Interviewer: The target is a ribbon-helix-helix domain-containing protein from Acetobacteraceae: MCNLLQGRDPADFAQTSRSVRLSGRSTSVRLERVFWDALGEIATAEGVSVPRLIALLHDEAEDWFGDIDNLASLLRAACILYRRRSP

The starting design is a 69-residue minibinder: MSRLLRALRRLRRRAGPESRILVRLMIRAFEARLREIERRGATEEAVEELDRSFEREIRAMGRAFRSSQ

In silico complex, binder last:
């Protein structure tokens, strides 16, 4: 598997949207494919589904930072923190 | 020991396994950076700068999370 940032398929950076349910509301989240892949890895490590992971992260972030208006930025931040922990 | 790292670890201890996932990610990222600095012969000043840098990142994340797209 190639780990070089150069030469990655442009489709890895294409955005896709998925619906998730938060506090009884359906919310649309648009993220680049590479972040959806990372969320899958985090979810596996935590033993939960991706939708469950998103809800847990959202609730935790609201507890610490107040109202979250930009769920995509939260999820990207979690992925970036996850990737920094090791290569 | 970093004051930020102690505060983050205290928060993790109070949460159940499915709570505080974000805090665990922060701790692991911070610990990785701290280990790297310590391998290079870290000074107390370098650890304090890491604390300030990480606090700035956390604040920036909070601003980003609250901004509408």
């Amino acid at each position: 598997m190639c780990n070089l940032l150069q030469g990655r398929d442009p489709a890895d950076f294409a955005q896709t949207s998925r619906s998730v349910r938060l506090s009884g509301r359906s919310t649309s989240v648009r993220l680049e494919r590479v972040f959806w892949d990372a969320l899958g890895e985090i979810a596996t490590a935590e033993g939960v589904s991706v939708p469950r992971l998103i809800a847990l992260l959202h609730d935790e972030a609201e507890d610490w930072f107040g109202d979250i208006d930009n769920l995509a930025s939260l999820l990207r931040a979690a992925c970036i923190l996850y990737r920094r922990r090791s290569p | 020991m970093s004051r930020l790292l102690r505060a983050l670890r205290r928060l993790r201890r109070r949460a159940g396994p499915e709570s505080r996932i974000l805090v665990r990610l922060m701790i692991r990222a911070f610990e990785a950076r701290l280990r790297e600095i310590e391998r290079r012969g870290a000074t107390e000043e370098a650890v304090e700068e890491l604390d300030r840098s990480f606090e700035r990142e956390i604040r920036a994340m909070g601003r980003a999370f609250r901004s509408s797209q």

How does it sit?

Designer: Its second helix lies across the target's Leu53, Leu57 and Leu81, with backbone hydrogen bonds to the target's Glu60. Its third helix reaches the target's Phe65, Ile68 and Ala77. These structures, and whether each mutation helps or hurts binding, are computed predictions that no measurement has checked.

Interviewer: What does R28Q do? The binder's Arg28 rests against a like charge, the target's Arg85.

Designer: Predicted binding is about the same, so the start remains the running best. Gln28 only grazes Arg85, so lost packing may offset the relief from repulsion.

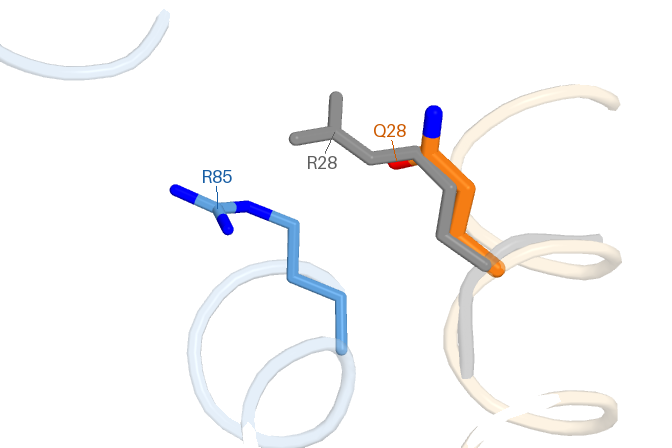
R28Q beside the target's Arg85, with the old side chain gray, the new one orange and the target's residues blue. Dashes in these pictures mark polar contacts in a single prediction; the text goes by what most predictions agree on, which may be fewer bonds.

Interviewer: And E18T, A32W, S68Y and Q69R together? Glu18 forms a salt bridge with the target's Arg52 and touches its Leu56. Ala32 brushes the target's Arg84 and Arg85, Ser68 its Asp69, and Gln69 its Asn70.

Designer: A predicted loss, so they are dropped. Trp32 reaches the target's Arg85 through Pro87, but Thr18 gives up the bridge, the tail has no lasting contact, and the binder's Ala64 loses its hydrogen bond to the target's Ser73. No single mutation can be blamed.

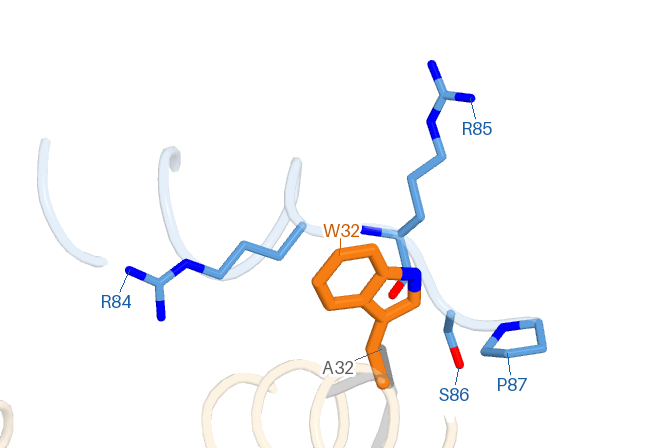
A32W with the target's Arg84, Arg85, Ser86 and Pro87.

Interviewer: What about S19R? That loop serine just skims the target's Glu60.

Designer: This mutant brings a predicted gain and becomes the running best. Arg19 lies against the target's Asp59 and Glu60 and pairs with its Asp63, while the binder's Leu22 picks up the target's Ala61. A long, positive side chain probably suits this acidic patch.

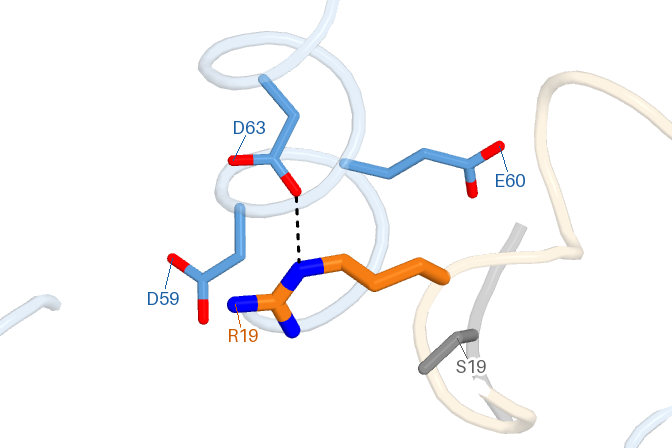
S19R with the target's Asp59, Glu60 and Asp63.

Interviewer: F30L changes a second-helix residue with no consistent target contact. What happens?

Designer: A gain is predicted, and Leu30 is carried forward. It has no consistent partner on the target either, so the contacts don't explain the result.

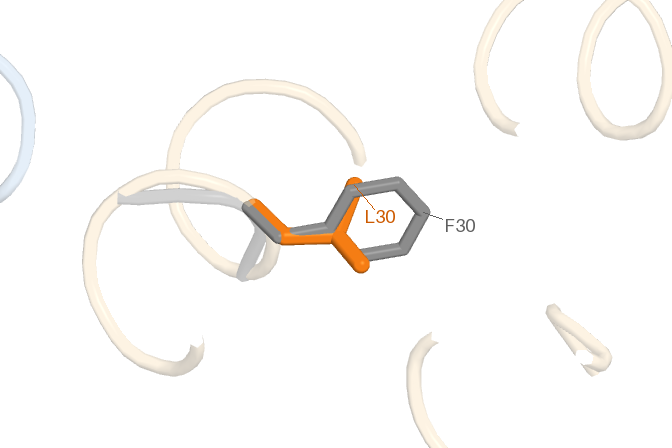
F30L, with no target residue near enough to draw.

Interviewer: And F65M? The binder's Phe65 nestles among the target's Phe65, Ile68, Ser73, Leu74 and Ala77, with backbone hydrogen bonds to its Asp69 and Asn70.

Designer: The prediction hardly moves, so phenylalanine stays. Methionine keeps all those partners except Ala77, though the binder's Ala64 loses its bond to Ser73. Another sizeable hydrophobic side chain apparently serves here.

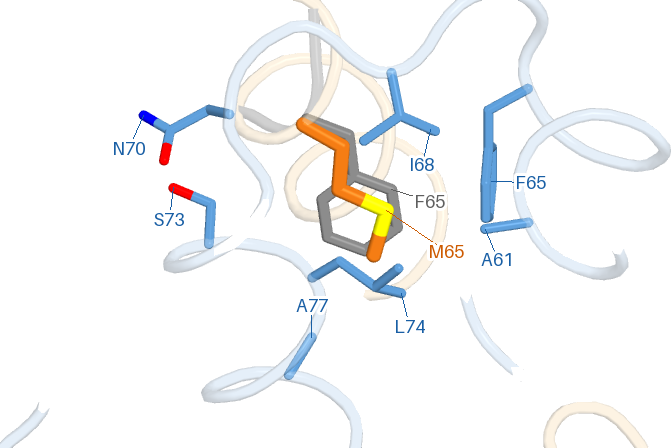
F65M among the target's Phe65, Ile68, Ser73, Leu74 and Ala77.

Interviewer: Take V23L, R28Q, R33E and S68G. Val23 touches the target's Trp64 and bonds to its Glu60 through the backbone. Arg28 meets the target's Arg85, Arg33 sits near its Arg84, and Ser68 grazes its Asn70.

Designer: Together they give a predicted gain, and all join the running best. Leu23 and Gln28 keep those contacts, Gly68 has no steady one, and Glu33 forms a salt bridge with Arg84. Turning repulsion into attraction plausibly helps, but that mutation isn't isolated. The binder's loop also changes partners: Arg19 leaves the target's Asp59 and engages its Glu46, while Glu18 releases the target's Arg52 and Leu56.

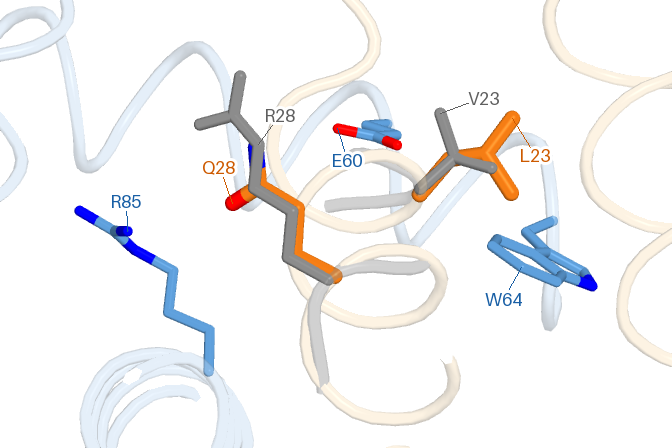
V23L and R28Q with the target's Glu60, Trp64 and Arg85.

Interviewer: What if R19S restores the serine? Arg19 now holds the target's Glu46 by a salt bridge and a hydrogen bond to its backbone, and touches the target's Leu56.

Designer: That is a predicted loss, so arginine stays. Serine only brushes the target's Glu60 and Asp63, presumably lacking the reach and charge to hold Glu46.

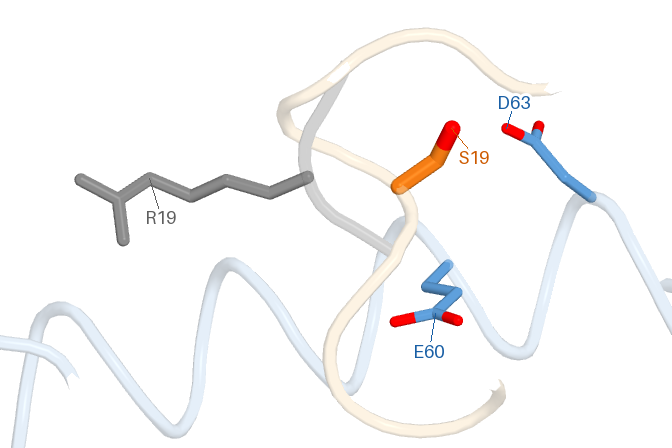
R19S near the target's Glu60 and Asp63, with the old binder laid onto the new pose.

Interviewer: How about A29D? Ala29 makes slight contact with the target's Leu81, Arg84 and Arg85.

Designer: The mutant shows a predicted loss and is set aside. Asp29 presses against Leu81 and bridges to Arg84, but the binder's Glu33 loses its own bridge there, and the binder's Leu25 loses Leu81. The new acid may displace an existing pairing while disturbing hydrophobic packing.

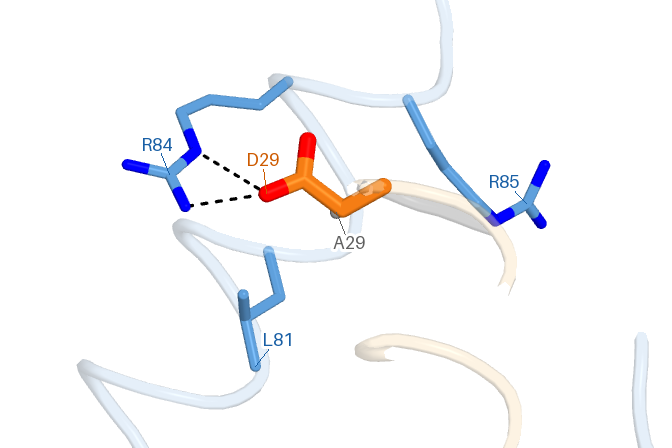
A29D with the target's Leu81, Arg84 and Arg85.

Interviewer: Consider L22R, L25F, A32Y and G68Y. Leu22 touches the target's Glu60 and Ala78, Leu25 its Ala78, Leu81 and Tyr82, and Ala32 its Arg85. Gly68 has no regular partner.

Designer: The predicted loss is large, and none is kept. The mutant can't be placed reliably, so its contacts are unknown. Added charge and bulk at the central leucines might spoil the fit.

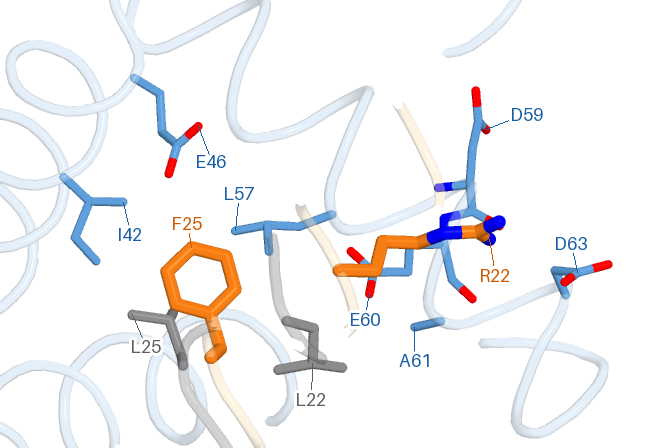
L22R and L25F laid onto the earlier design's pose, near the target's Ile42, Glu46, Leu57 and Glu60.

Interviewer: What of M26V, A29L, F54W and R66W? Met26 lies against the target's Trp64 and Leu81. Ala29 and Phe54 skim the area around the target's Leu81 and Arg84, and Arg66 bonds to the backbone of its Phe65.

Designer: They are dropped after a large predicted loss. Leu29, Trp54 and Trp66 all add packing, the last against the target's Phe65 and Asp67. Yet the binder's Val26, Ile21 and Leu25 lose the target's Leu81, Leu53 and Ala78, respectively. The combination may shift the second helix in its seat.

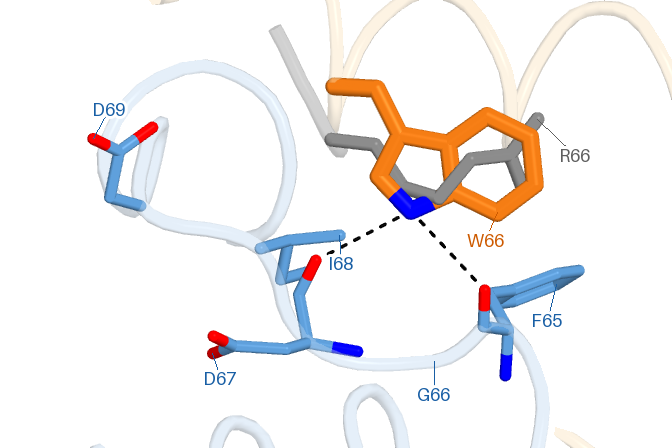
R66W beside the target's Phe65 through Asp69.

Interviewer: And A29G, at the alanine that grazes the target's Leu81, Arg84 and Arg85?

Designer: A loss is predicted, so alanine remains. Glycine no longer reaches Leu81, although the binder's Gln28 gains a hydrogen bond to Arg85. The contacts explain little, but glycine may make the helix less stable.

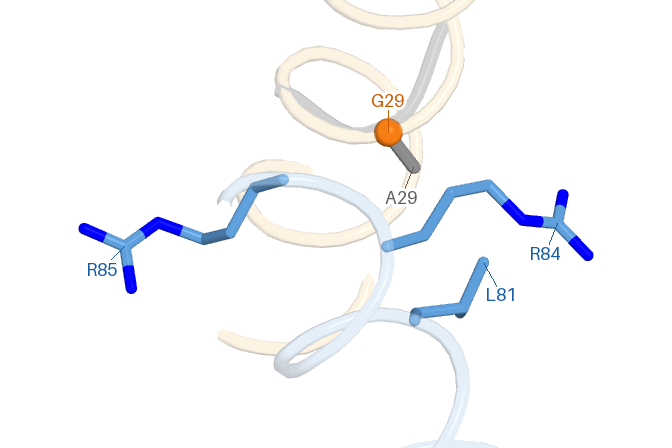
A29G with the target's Leu81, Arg84 and Arg85.

Interviewer: How do R19M, L22F, R24I and Q28L fare? Both arginines pair with the target's Glu46, Leu22 meets its Glu60 and Ala78, and Gln28 its Arg85.

Designer: They produce a large predicted loss, leaving the running best unchanged. No dependable arrangement of the complex emerges. Removing both positive partners of Glu46 is a plausible cause, though Phe22 could also crowd the interface.

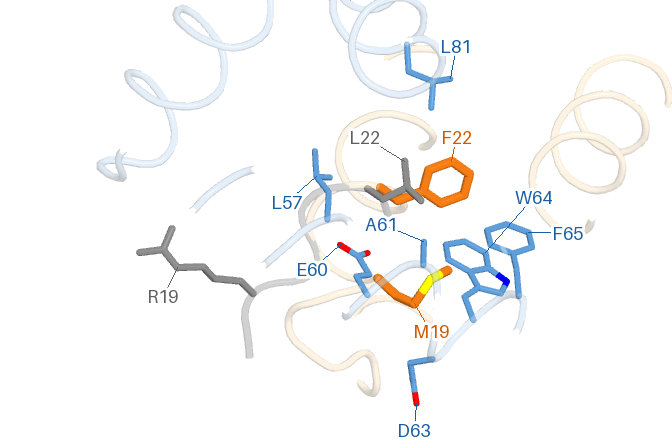
L22F and R19M laid onto the earlier design's pose, near the target's Leu57, Glu60, Asp63 and Trp64.

Interviewer: What does M26L do, where methionine contacts the target's Trp64 and Leu81?

Designer: Predicted binding holds level, and methionine stays. Leucine reaches both partners, which suggests it fills much the same space. Nearby, the binder's Leu25 loses Leu81 while its Phe54 gains the target's Arg84.

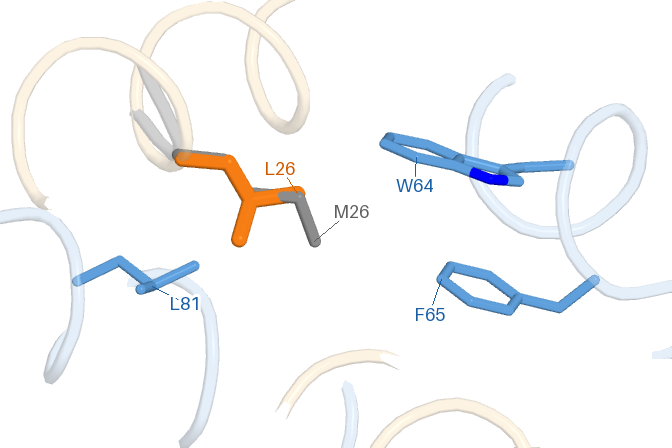
M26L with the target's Trp64, Phe65 and Leu81.

Interviewer: And R19N, L25V, A29E and Q69Y? Arg19 holds the target's Glu46 and Leu56, and Leu25 its Ala78, Leu81 and Tyr82. Ala29 sits lightly by the target's Arg84, and Gln69 by its Asn70.

Designer: Here the prediction is a large loss, so none carries forward. Asn19 keeps only a hydrogen bond to Glu46, Val25 misses Ala78, Glu29 bridges to Arg84, and Tyr69 still just grazes Asn70. The binder's Ile21 also leaves the target's Leu53 and Leu56. The lost contacts probably outweigh the new ones, but I can't apportion the effect.

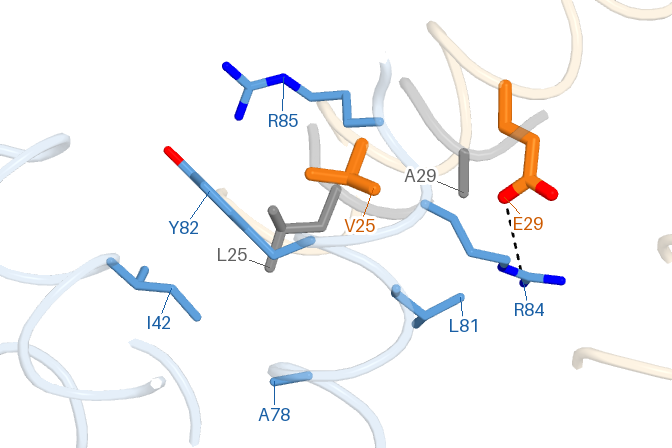
L25V and A29E with the target's Ala78, Leu81, Tyr82 and Arg84.

Interviewer: What about A64D? Ala64 hydrogen-bonds through its backbone to the target's Ser73.

Designer: There is essentially no predicted change, so alanine is retained. Aspartate makes the same bond, likely because it doesn't depend on the side chain.

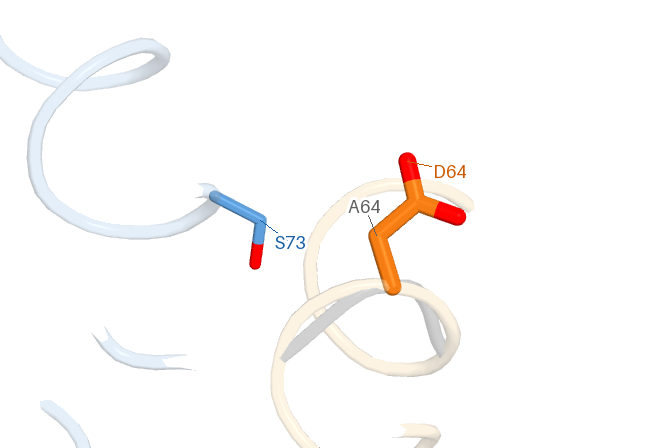
A64D beside the target's Ser73.

Interviewer: Take I21V, L22E, A64V and F65Y. Ile21 touches the target's Glu46, Leu53, Leu56 and Leu57 and, like Leu22, makes a backbone bond to its Glu60. Ala64 bonds to the target's Ser73, and the binder's Phe65 sits by the target's Ile68 and Leu74.

Designer: A large predicted loss rules this mutant out, and its placement is too uncertain to read contacts. Glu22 may repel Glu60, and tyrosine's hydroxyl may fit poorly among hydrophobic neighbours, but neither effect is isolated.

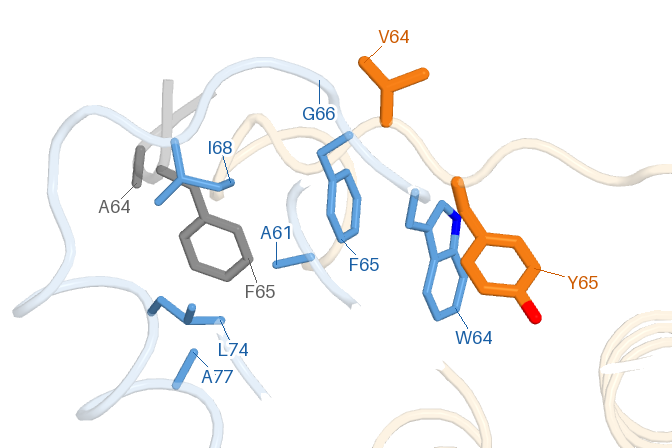
F65Y and A64V laid onto the earlier design's pose, near the target's Phe65, Ile68, Leu74 and Ala77.

Interviewer: Which design is best overall?

Designer: The one carrying S19R, V23L, R28Q, F30L, R33E and S68G, with a large predicted gain over the start and a confidently modelled interface: MSRLLRALRRLRRRAGPERRILLRLMIQALEAELREIERRGATEEAVEELDRSFEREIRAMGRAFRSGQ

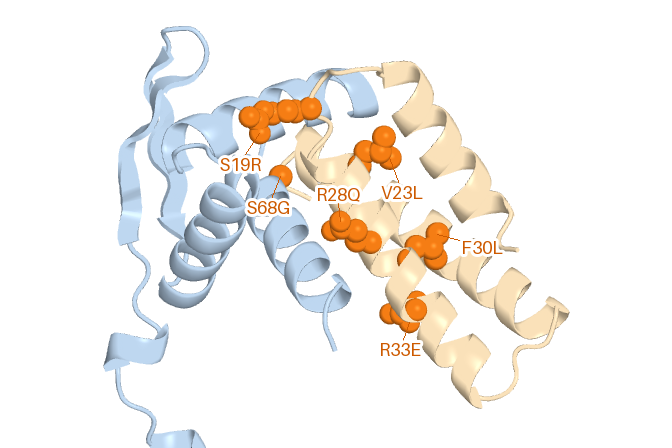
The whole final complex, with the target pale blue, the binder pale orange and the side chains that differ from the start as orange spheres.

Interviewer: So what does this target want from a binder?

Designer: The predictions favor a hydrophobic centre flanked by complementary charges. The binder's Ile21, Leu22, Leu25 and Met26 cover the target's helices, and its Phe65 sits by the target's Ile68 and Leu74. Leucine at 26 or methionine at 65 does about as well. Backbone hydrogen bonds tie binder positions 21 to 23 to the target's Glu60.

For charge, they favor binder arginines at 19, 20 and 24 facing the target's Glu46 and Asp63, with the clearest evidence at 19. The binder's Glu33 and Glu57 face the target's Arg84. Alanine is preferred at binder position 29, and leucine at 30 for reasons the contacts don't reveal.

They disfavor serine at 19 and aspartate or glycine at 29. Less certainly, because those mutations come in groups, they also disfavor charging, enlarging or shrinking the central hydrophobic side chains, even when new contacts appear elsewhere.